# A nanobody against a Burkholderiales DUF4926 protein

The target was a DUF4926 domain-containing protein from Burkholderiales, possibly represented here by a single domain. Its binding site spanned strands and loops, mixing acidic side chains with prolines, aromatics and other hydrophobic residues. All structures and binding effects described here came from computation, with no experimental measurement.

Target sequence: MEYTSKLVYRNSSHKAVLLILEPWAEQHLLGPGECVEVAGRGGAEGSAFELEQLDDCLIIYAWPGSIADIIPLEPVLR

Starting nanobody: QVQLQESGGGLEQAGDSLRLSCAASGLDSSRTNSGWFRQAPGKEREFVAYIRRIDGRTYYTNSVKGRFTISRDNAKNTVYLQMNSLKPEDTAVYYCARLYFSDVGGIGSAKEYWGQGTQVTVSS

Predicted complex (target, then binder):
Amino acid sequence: MEYTSKLVYRNSSHKAVLLILEPWAEQHLLGPGECVEVAGRGGAEGSAFELEQLDDCLIIYAWPGSIADIIPLEPVLR
Amino acid sequence: QVQLQESGGGLEQAGDSLRLSCAASGLDSSRTNSGWFRQAPGKEREFVAYIRRIDGRTYYTNSVKGRFTISRDNAKNTVYLQMNSLKPEDTAVYYCARLYFSDVGGIGSAKEYWGQGTQVTVSS
Repeated sequence: MEYTSKLVYRNSSHKAVLLILEPWAEQHLLGPGECVEVAGRGGAEGSAFELEQLDDCLIIYAWPGSIADIIPLEPVLR
Repeated sequence: QVQLQESGGGLEQAGDSLRLSCAASGLDSSRTNSGWFRQAPGKEREFVAYIRRIDGRTYYTNSVKGRFTISRDNAKNTVYLQMNSLKPEDTAVYYCARLYFSDVGGIGSAKEYWGQGTQVTVSS
């Protein structure tokens, strides 16, 4: 069976957040109120994404041997 | 002006070794996440190998793991790909890529740079 793991990132701030999915350098600009799922598959069991916060972007590192995607989700509405 | 120059490609026989180099100018390599990608005829570009700036951790696509080794020399602004036990399916144009992180503020401070590519051909 193939290992899978995911995280959900929600931008509840008033500013856009630049997400960068490594190692593929996929960039996703996440606007205020927007949300994504980052899903990975493959690699060793128990592997996890690593997040690196920089001043103006968030780097999401997939684990060795994985393939990962950023999937837009519906924003939280009031 | 940022420039990346790949070198070291060529024609090899299966089982041979080859070392690719990617020299950079106009950027500080210690601030780059660096990698090699390849594109075979009729196929999409695929990830091969990667070394990240903060701790030097390396990542490889499964088909090259154990055969290829990425390394870097930040003093020379150069990233290497040592390719051992070459196979015909390794035939491709190999591209160096750098994702550079500067201290310049604002959205989009990370910049993506690509080399022109170097051909590797492996005959059986």

Residues were numbered sequentially along each chain, without an antibody numbering scheme. At the start, the binder's CDR2 loop formed salt bridges from Arg52 to target Glu50 and from Arg53 to target Glu52. Binder Asn33 and Tyr50 made hydrogen bonds nearby, while Phe101 in CDR3 lay on a hydrophobic patch. Each variant carried one binder edit and was compared with the working design, the best so far.

## The CDR2 tyrosines

Tyr59Val was expected to weaken the complex with the target. The tyrosine had rested against target Trp63 and Pro64, whereas valine only grazed Pro23 and Pro64. The short side chain probably could not cover this ring-rich surface, despite a new contact between binder Phe37 and target Trp24.

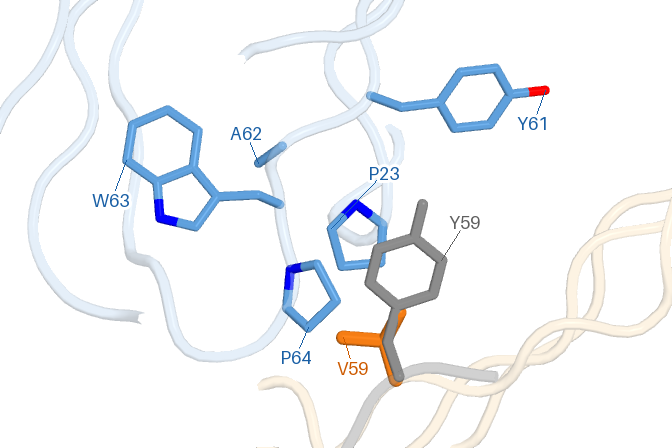
Tyr59Val near target Pro23, Trp63 and Pro64, with the old side chain in gray, the new one in orange and target residues in blue. Dashes in these pictures mark polar contacts in a single prediction; some don't hold up in repeat predictions, and the text doesn't count them.

In the presence of Tyr50Glu, predicted binding appeared about the same. Glutamate kept the packing on target Pro23 but lost the hydrogen bond to Glu22, placing two negative charges close together. Binder Phe37 gained contact with target Trp24, while other contacts with Tyr61 and Trp63 disappeared. These changes did not explain the tolerance, and the edit was not kept.

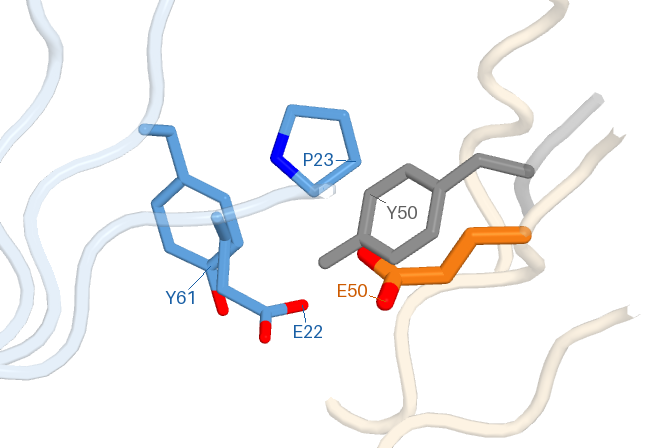
Tyr50Glu beside target Glu22, Pro23 and Tyr61.

## The CDR3 periphery

Scoring Glu112Ile suggested essentially unchanged binding. Glutamate had only brushed target Ala25, and isoleucine brushed Ala25 and Gln27. Neither engaged the surface closely, which probably made the loss of charge unimportant.

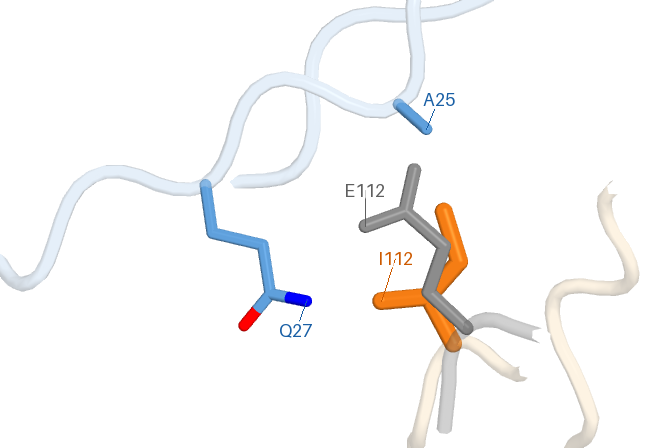
Glu112Ile near target Ala25 and Gln27.

Ser109Gln was expected to leave the complex about as stable as before. Both polar side chains made only slight contact with target Asp56, so the extra length found no new partner. Binder Leu99 lost its packing on target Ile20 without an evident cost.

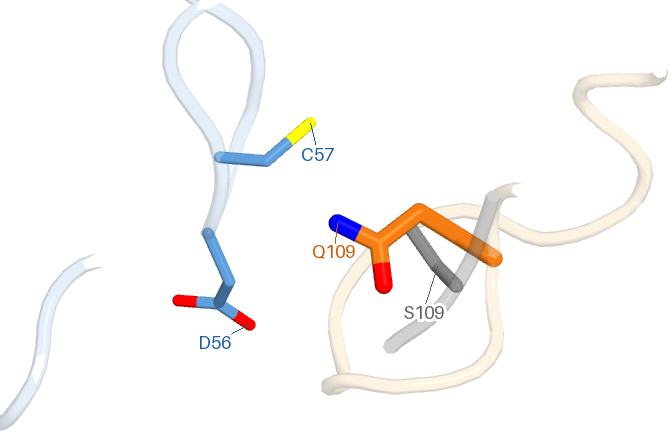
Ser109Gln near target Asp56 and Cys57.

With Val104Ile, modelled binding appeared unaffected. Either residue scarcely reached target Asp56, leaving little for an added methyl group to do. A new hydrogen bond from the backbone of binder Gly106 to that aspartate brought no clear benefit. The starting sequence remained the working design.

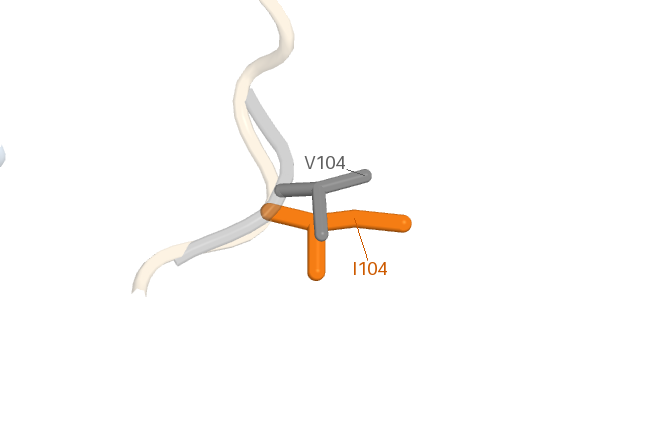
Close-up of Val104Ile, with no target residue near enough to be drawn.

## CDR2 opposite target Glu50 and Glu52

Scoring Arg53Ile suggested far poorer binding. Arginine had formed a salt bridge with target Glu52 and a hydrogen bond to Tyr61, neither of which an isoleucine side chain can make. The variant had no reliable pose, so its own contacts could not be assessed.

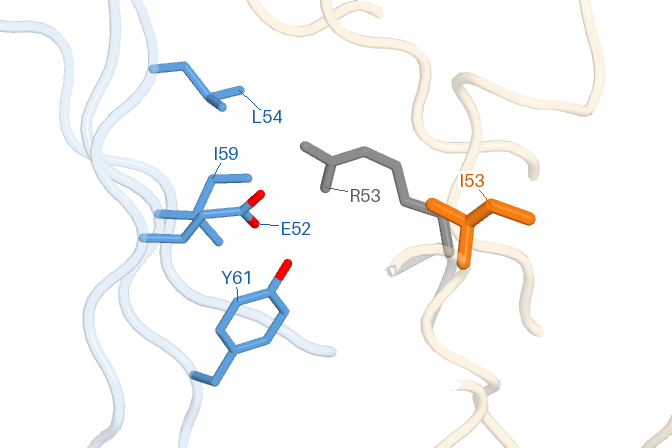
Arg53Ile laid onto the earlier design's pose, near target Glu52, Leu54, Ile59 and Tyr61.

Arg52Trp was expected to weaken the complex severely. The arginine had paired with target Glu50 while lying against Tyr61. Tryptophan could not be placed confidently in a complex, plausibly because a bulky, neutral ring was a poor substitute for a flexible, positive side chain.

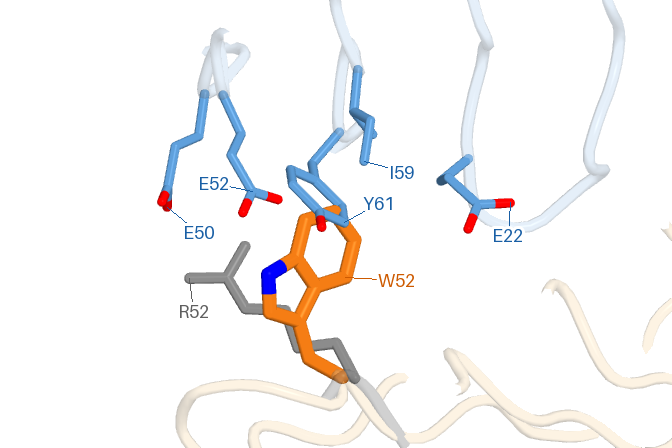
Arg52Trp laid onto the earlier design's pose, near target Glu50, Glu52 and Tyr61.

In the presence of Arg53Ser, predicted binding appeared greatly diminished. Again no dependable pose emerged. Serine is small and polar, so isoleucine's hydrophobicity was unlikely to have been the whole problem. Both lacked the reach and charge to pair with target Glu52.

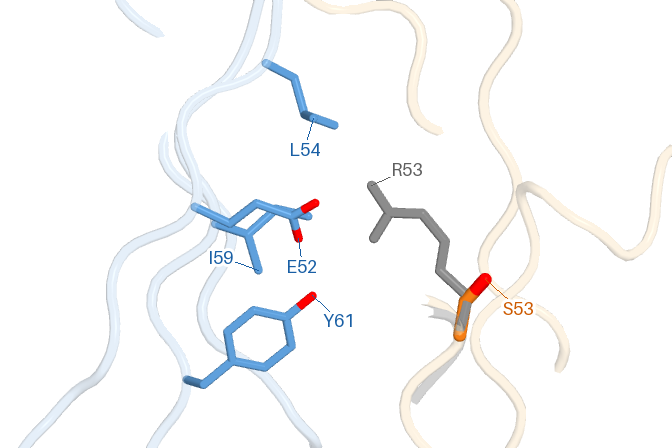
Arg53Ser laid onto the earlier design's pose, near target Glu52 and Tyr61.

Scoring Arg52Lys suggested much better binding. Lysine preserved both the salt bridge to target Glu50 and the packing on Tyr61, but the pose shifted. Binder Phe37 met target Trp24, Tyr59 met Pro23, and the Gly108 backbone hydrogen-bonded to the backbone of target Asp55.

In exchange, binder Asn33 and Arg53 lost hydrogen bonds to target Glu22 and Tyr61, respectively, and Ile54 left target Glu52. The slimmer positive group may have let the whole nanobody settle more favorably. This variant became the working design.

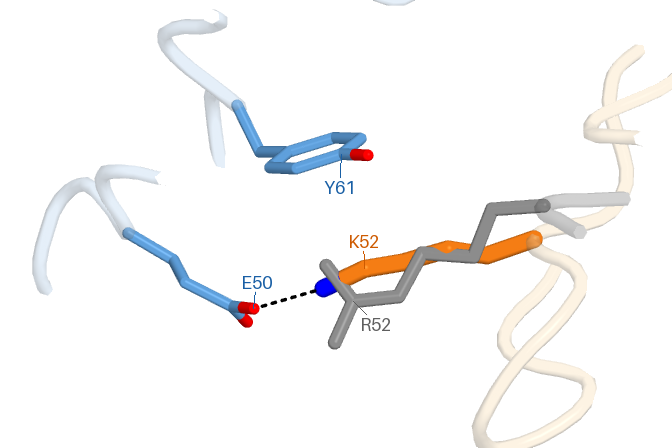
Arg52Lys beside target Glu50 and Tyr61.

Arg53Asp, made on this new background, was expected to weaken the complex greatly. It replaced the positive partner of target Glu52 with a negative residue, and no trustworthy pose was found. As with isoleucine and serine, loss of the salt bridge was the likely cause, perhaps compounded here by repulsion.

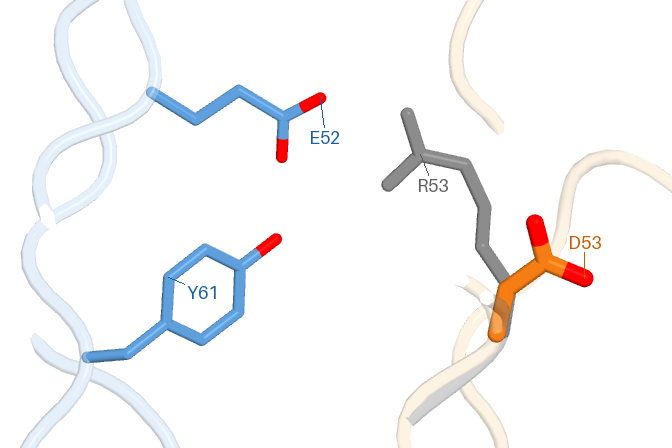
Arg53Asp laid onto the earlier design's pose, near target Glu52 and Tyr61.

## Contacts with the target's loops

With Tyr59Ile, modelled binding appeared sharply diminished. In the working design, tyrosine packed against target Pro23, Trp63 and Pro64 and hydrogen-bonded to the Ala62 backbone. Isoleucine retained only Pro64. The pose moved, breaking the bonds from binder Gly108 to target Asp55. Target Glu50 gained a salt bridge with binder Arg57 but also came close to the binder's own Asp55. Like valine, isoleucine seemed unable to replace the broad ring.

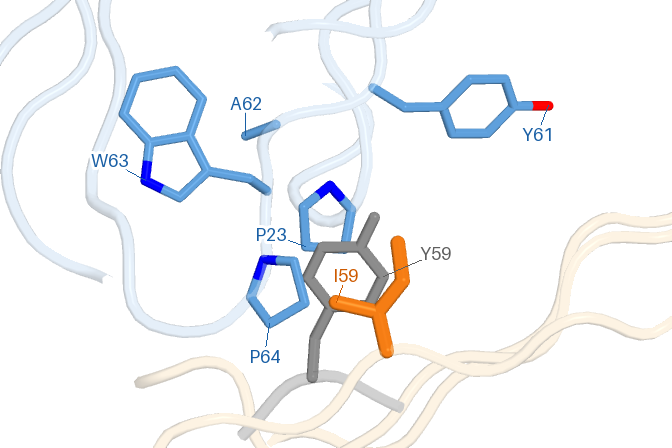
Tyr59Ile near target Pro23, Ala62, Trp63 and Pro64.

Scoring Gly106Lys suggested far poorer binding. Glycine had lightly touched target Asp55, while lysine merely skimmed Asp56 and Cys57 and formed no salt bridge. The pose shifted, restoring some starting hydrogen bonds but losing packing on target Pro23, Trp24 and Pro64. CDR3 may have needed glycine's small size or backbone freedom here.

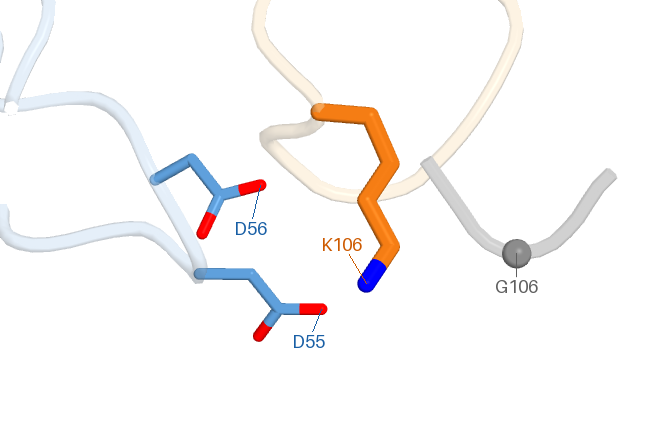
Gly106Lys near target Asp55 and Asp56, with the old binder laid onto the new pose.

Tyr50Leu was expected to weaken the complex substantially. Leucine still packed on target Glu22 and Pro23 but could not hydrogen-bond to Glu22. Binder Gly108 also lost its bonds to target Asp55, although Leu99 and Phe101 gained hydrophobic contacts. Glutamate at position 50 had lost the same Glu22 bond without a clear penalty, on the earlier background, so that bond alone was not a sufficient explanation. The disturbance at Asp55 may have mattered more.

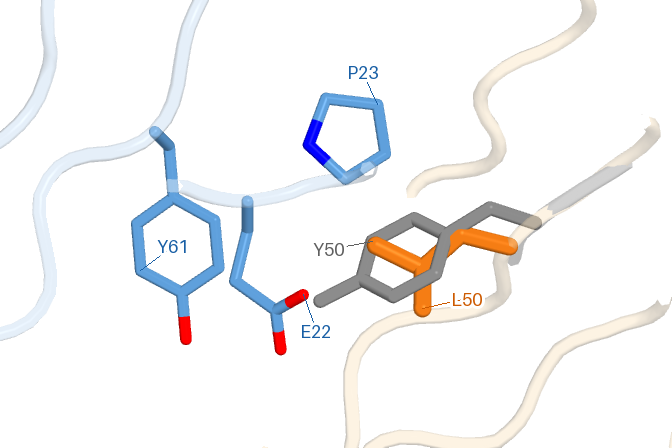
Tyr50Leu beside target Glu22, Pro23 and Tyr61.

In the presence of Gly108Arg, predicted binding appeared enhanced. The residue's backbone kept its hydrogen bonds to target Asp55, and the side chain added no identified contact, so the contacts did not account for the gain. Positive charge near an acidic loop, or a less flexible backbone, might have helped. The edit joined Arg52Lys in the working design.

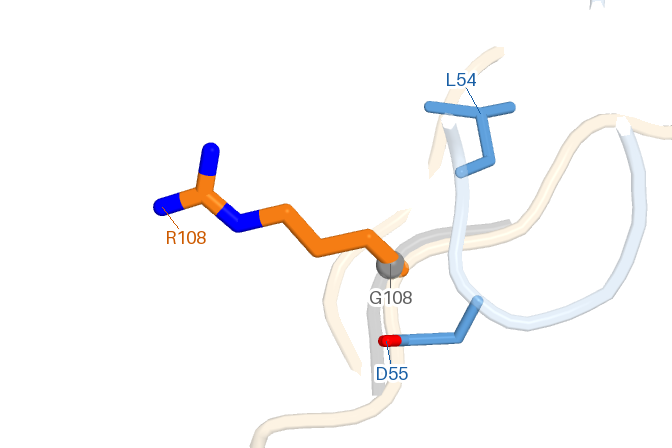
Gly108Arg beside target Leu54 and Asp55.

## CDR3 and CDR1 around the site

Scoring Ser109Lys suggested little change in binding. Serine had grazed target Leu54 and Asp56, and lysine packed against Asp56 without forming a salt bridge. Binder Glu112 gained a hydrogen bond to target Gln27. As with glutamine, a longer side chain at 109 seemed to offer little, and the edit was set aside.

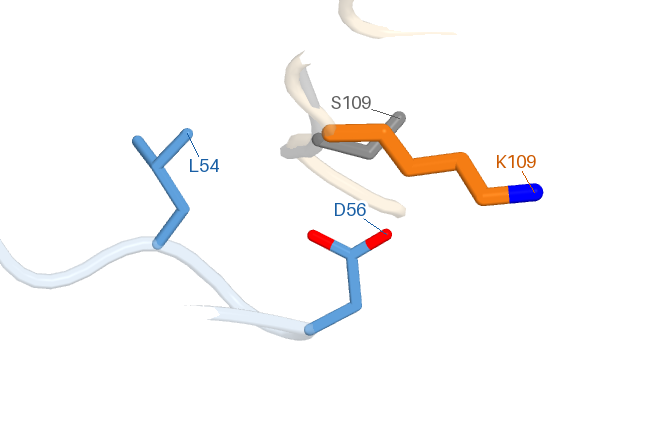
Ser109Lys near target Leu54 and Asp56.

Glu112Leu was expected to leave the complex largely unchanged. Leucine turned glancing contacts with target Ala25 and Gln27 into packing on Ala25. Binder Asn33, Arg53 and Leu99 also regained starting contacts, yet no clear advantage followed. Together with the isoleucine variant, this pointed to a permissive edge position, and glutamate stayed.

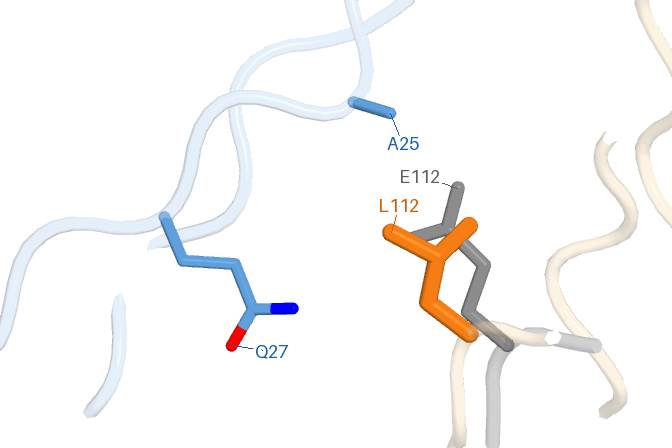
Glu112Leu near target Ala25 and Gln27.

With Leu99Tyr, modelled binding appeared much diminished. Leucine had sat in light contact with target Glu22 and Ile59, whereas tyrosine packed on Ala25. The contacts gave no clear reason for so large a loss, though the larger ring may have fitted poorly at the base of CDR3.

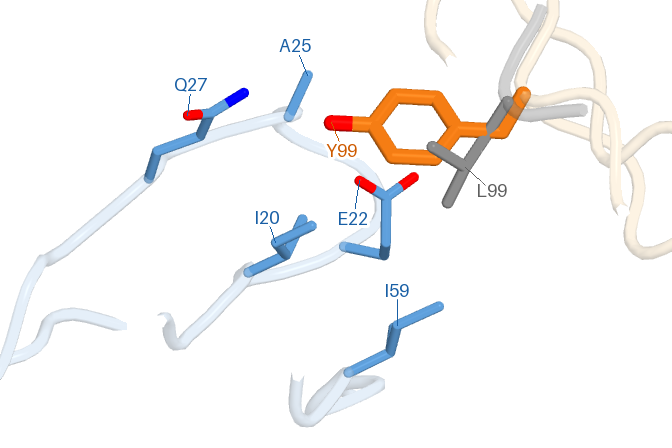
Leu99Tyr near target Glu22, Ala25 and Ile59.

Scoring Asn33Glu suggested poorer binding. This CDR1 position kept its hydrogen bond to target Tyr61 and added packing against the ring, but now carried a negative charge close to target Glu52. Repulsion probably outweighed the extra contact, and asparagine was retained.

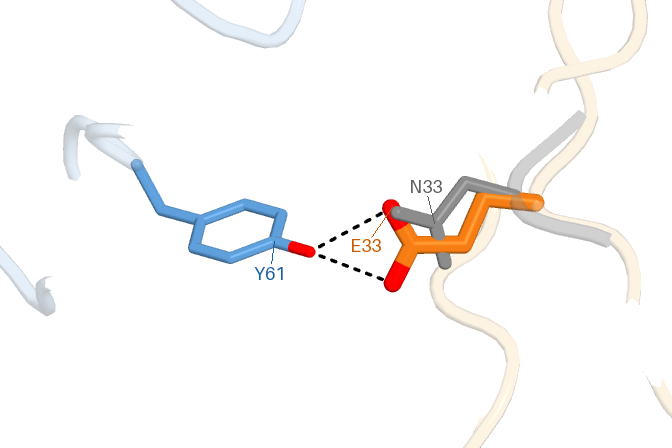
Asn33Glu beside target Tyr61.

## What the target favored

The best design carried Arg52Lys and Gly108Arg. It had a confidently modelled interface and was predicted to bind far better than the starting nanobody.

Final nanobody: QVQLQESGGGLEQAGDSLRLSCAASGLDSSRTNSGWFRQAPGKEREFVAYIKRIDGRTYYTNSVKGRFTISRDNAKNTVYLQMNSLKPEDTAVYYCARLYFSDVGGIRSAKEYWGQGTQVTVSS

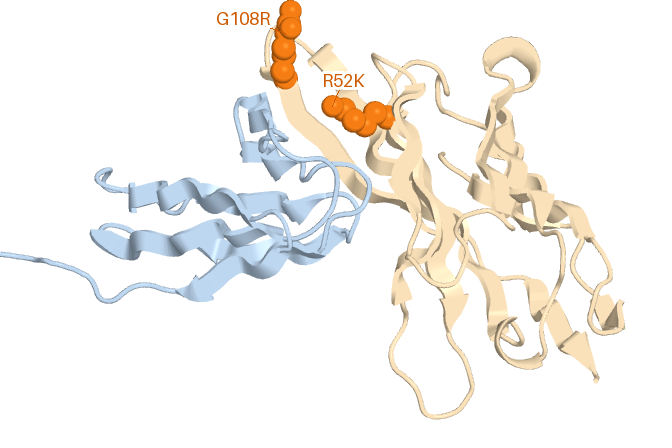
The whole final complex, with the target in pale blue, the binder in pale orange and the side chains changed from the start as orange spheres.

The predictions favored long, positive side chains at binder positions 52 and 53, opposite target Glu50 and Glu52. Lysine was preferred to arginine at 52, and no tested substitute could replace Arg53. Nearby, neutral Asn33 suited target Tyr61 better than glutamate did.

They also favored aromatic cover for the target's proline-rich and tryptophan-rich loops. Binder Tyr59 spanned target Pro23 and Ala62 through Pro64, while Tyr50 packed on Pro23 and hydrogen-bonded to Glu22, although glutamate at 50 was tolerated in the starting design. Binder Phe37 and Phe47 lay against target Trp24, Arg57 against Pro64, and Phe101 against Glu52, Leu54 and Ile59, but these positions were never edited.

In CDR3, the predictions favored arginine at 108 with its backbone bonded to target Asp55, glycine at 106 and leucine at 99. Positions 104, 109 and 112 accepted the tested edits with little effect. The changes to avoid were removing the positive charge at 52 or 53, placing aliphatic residues at 50 or 59, adding an acid at 33, and enlarging 99 or 106. Even on this acidic site, added positive charge was predicted to help only in a suitable position.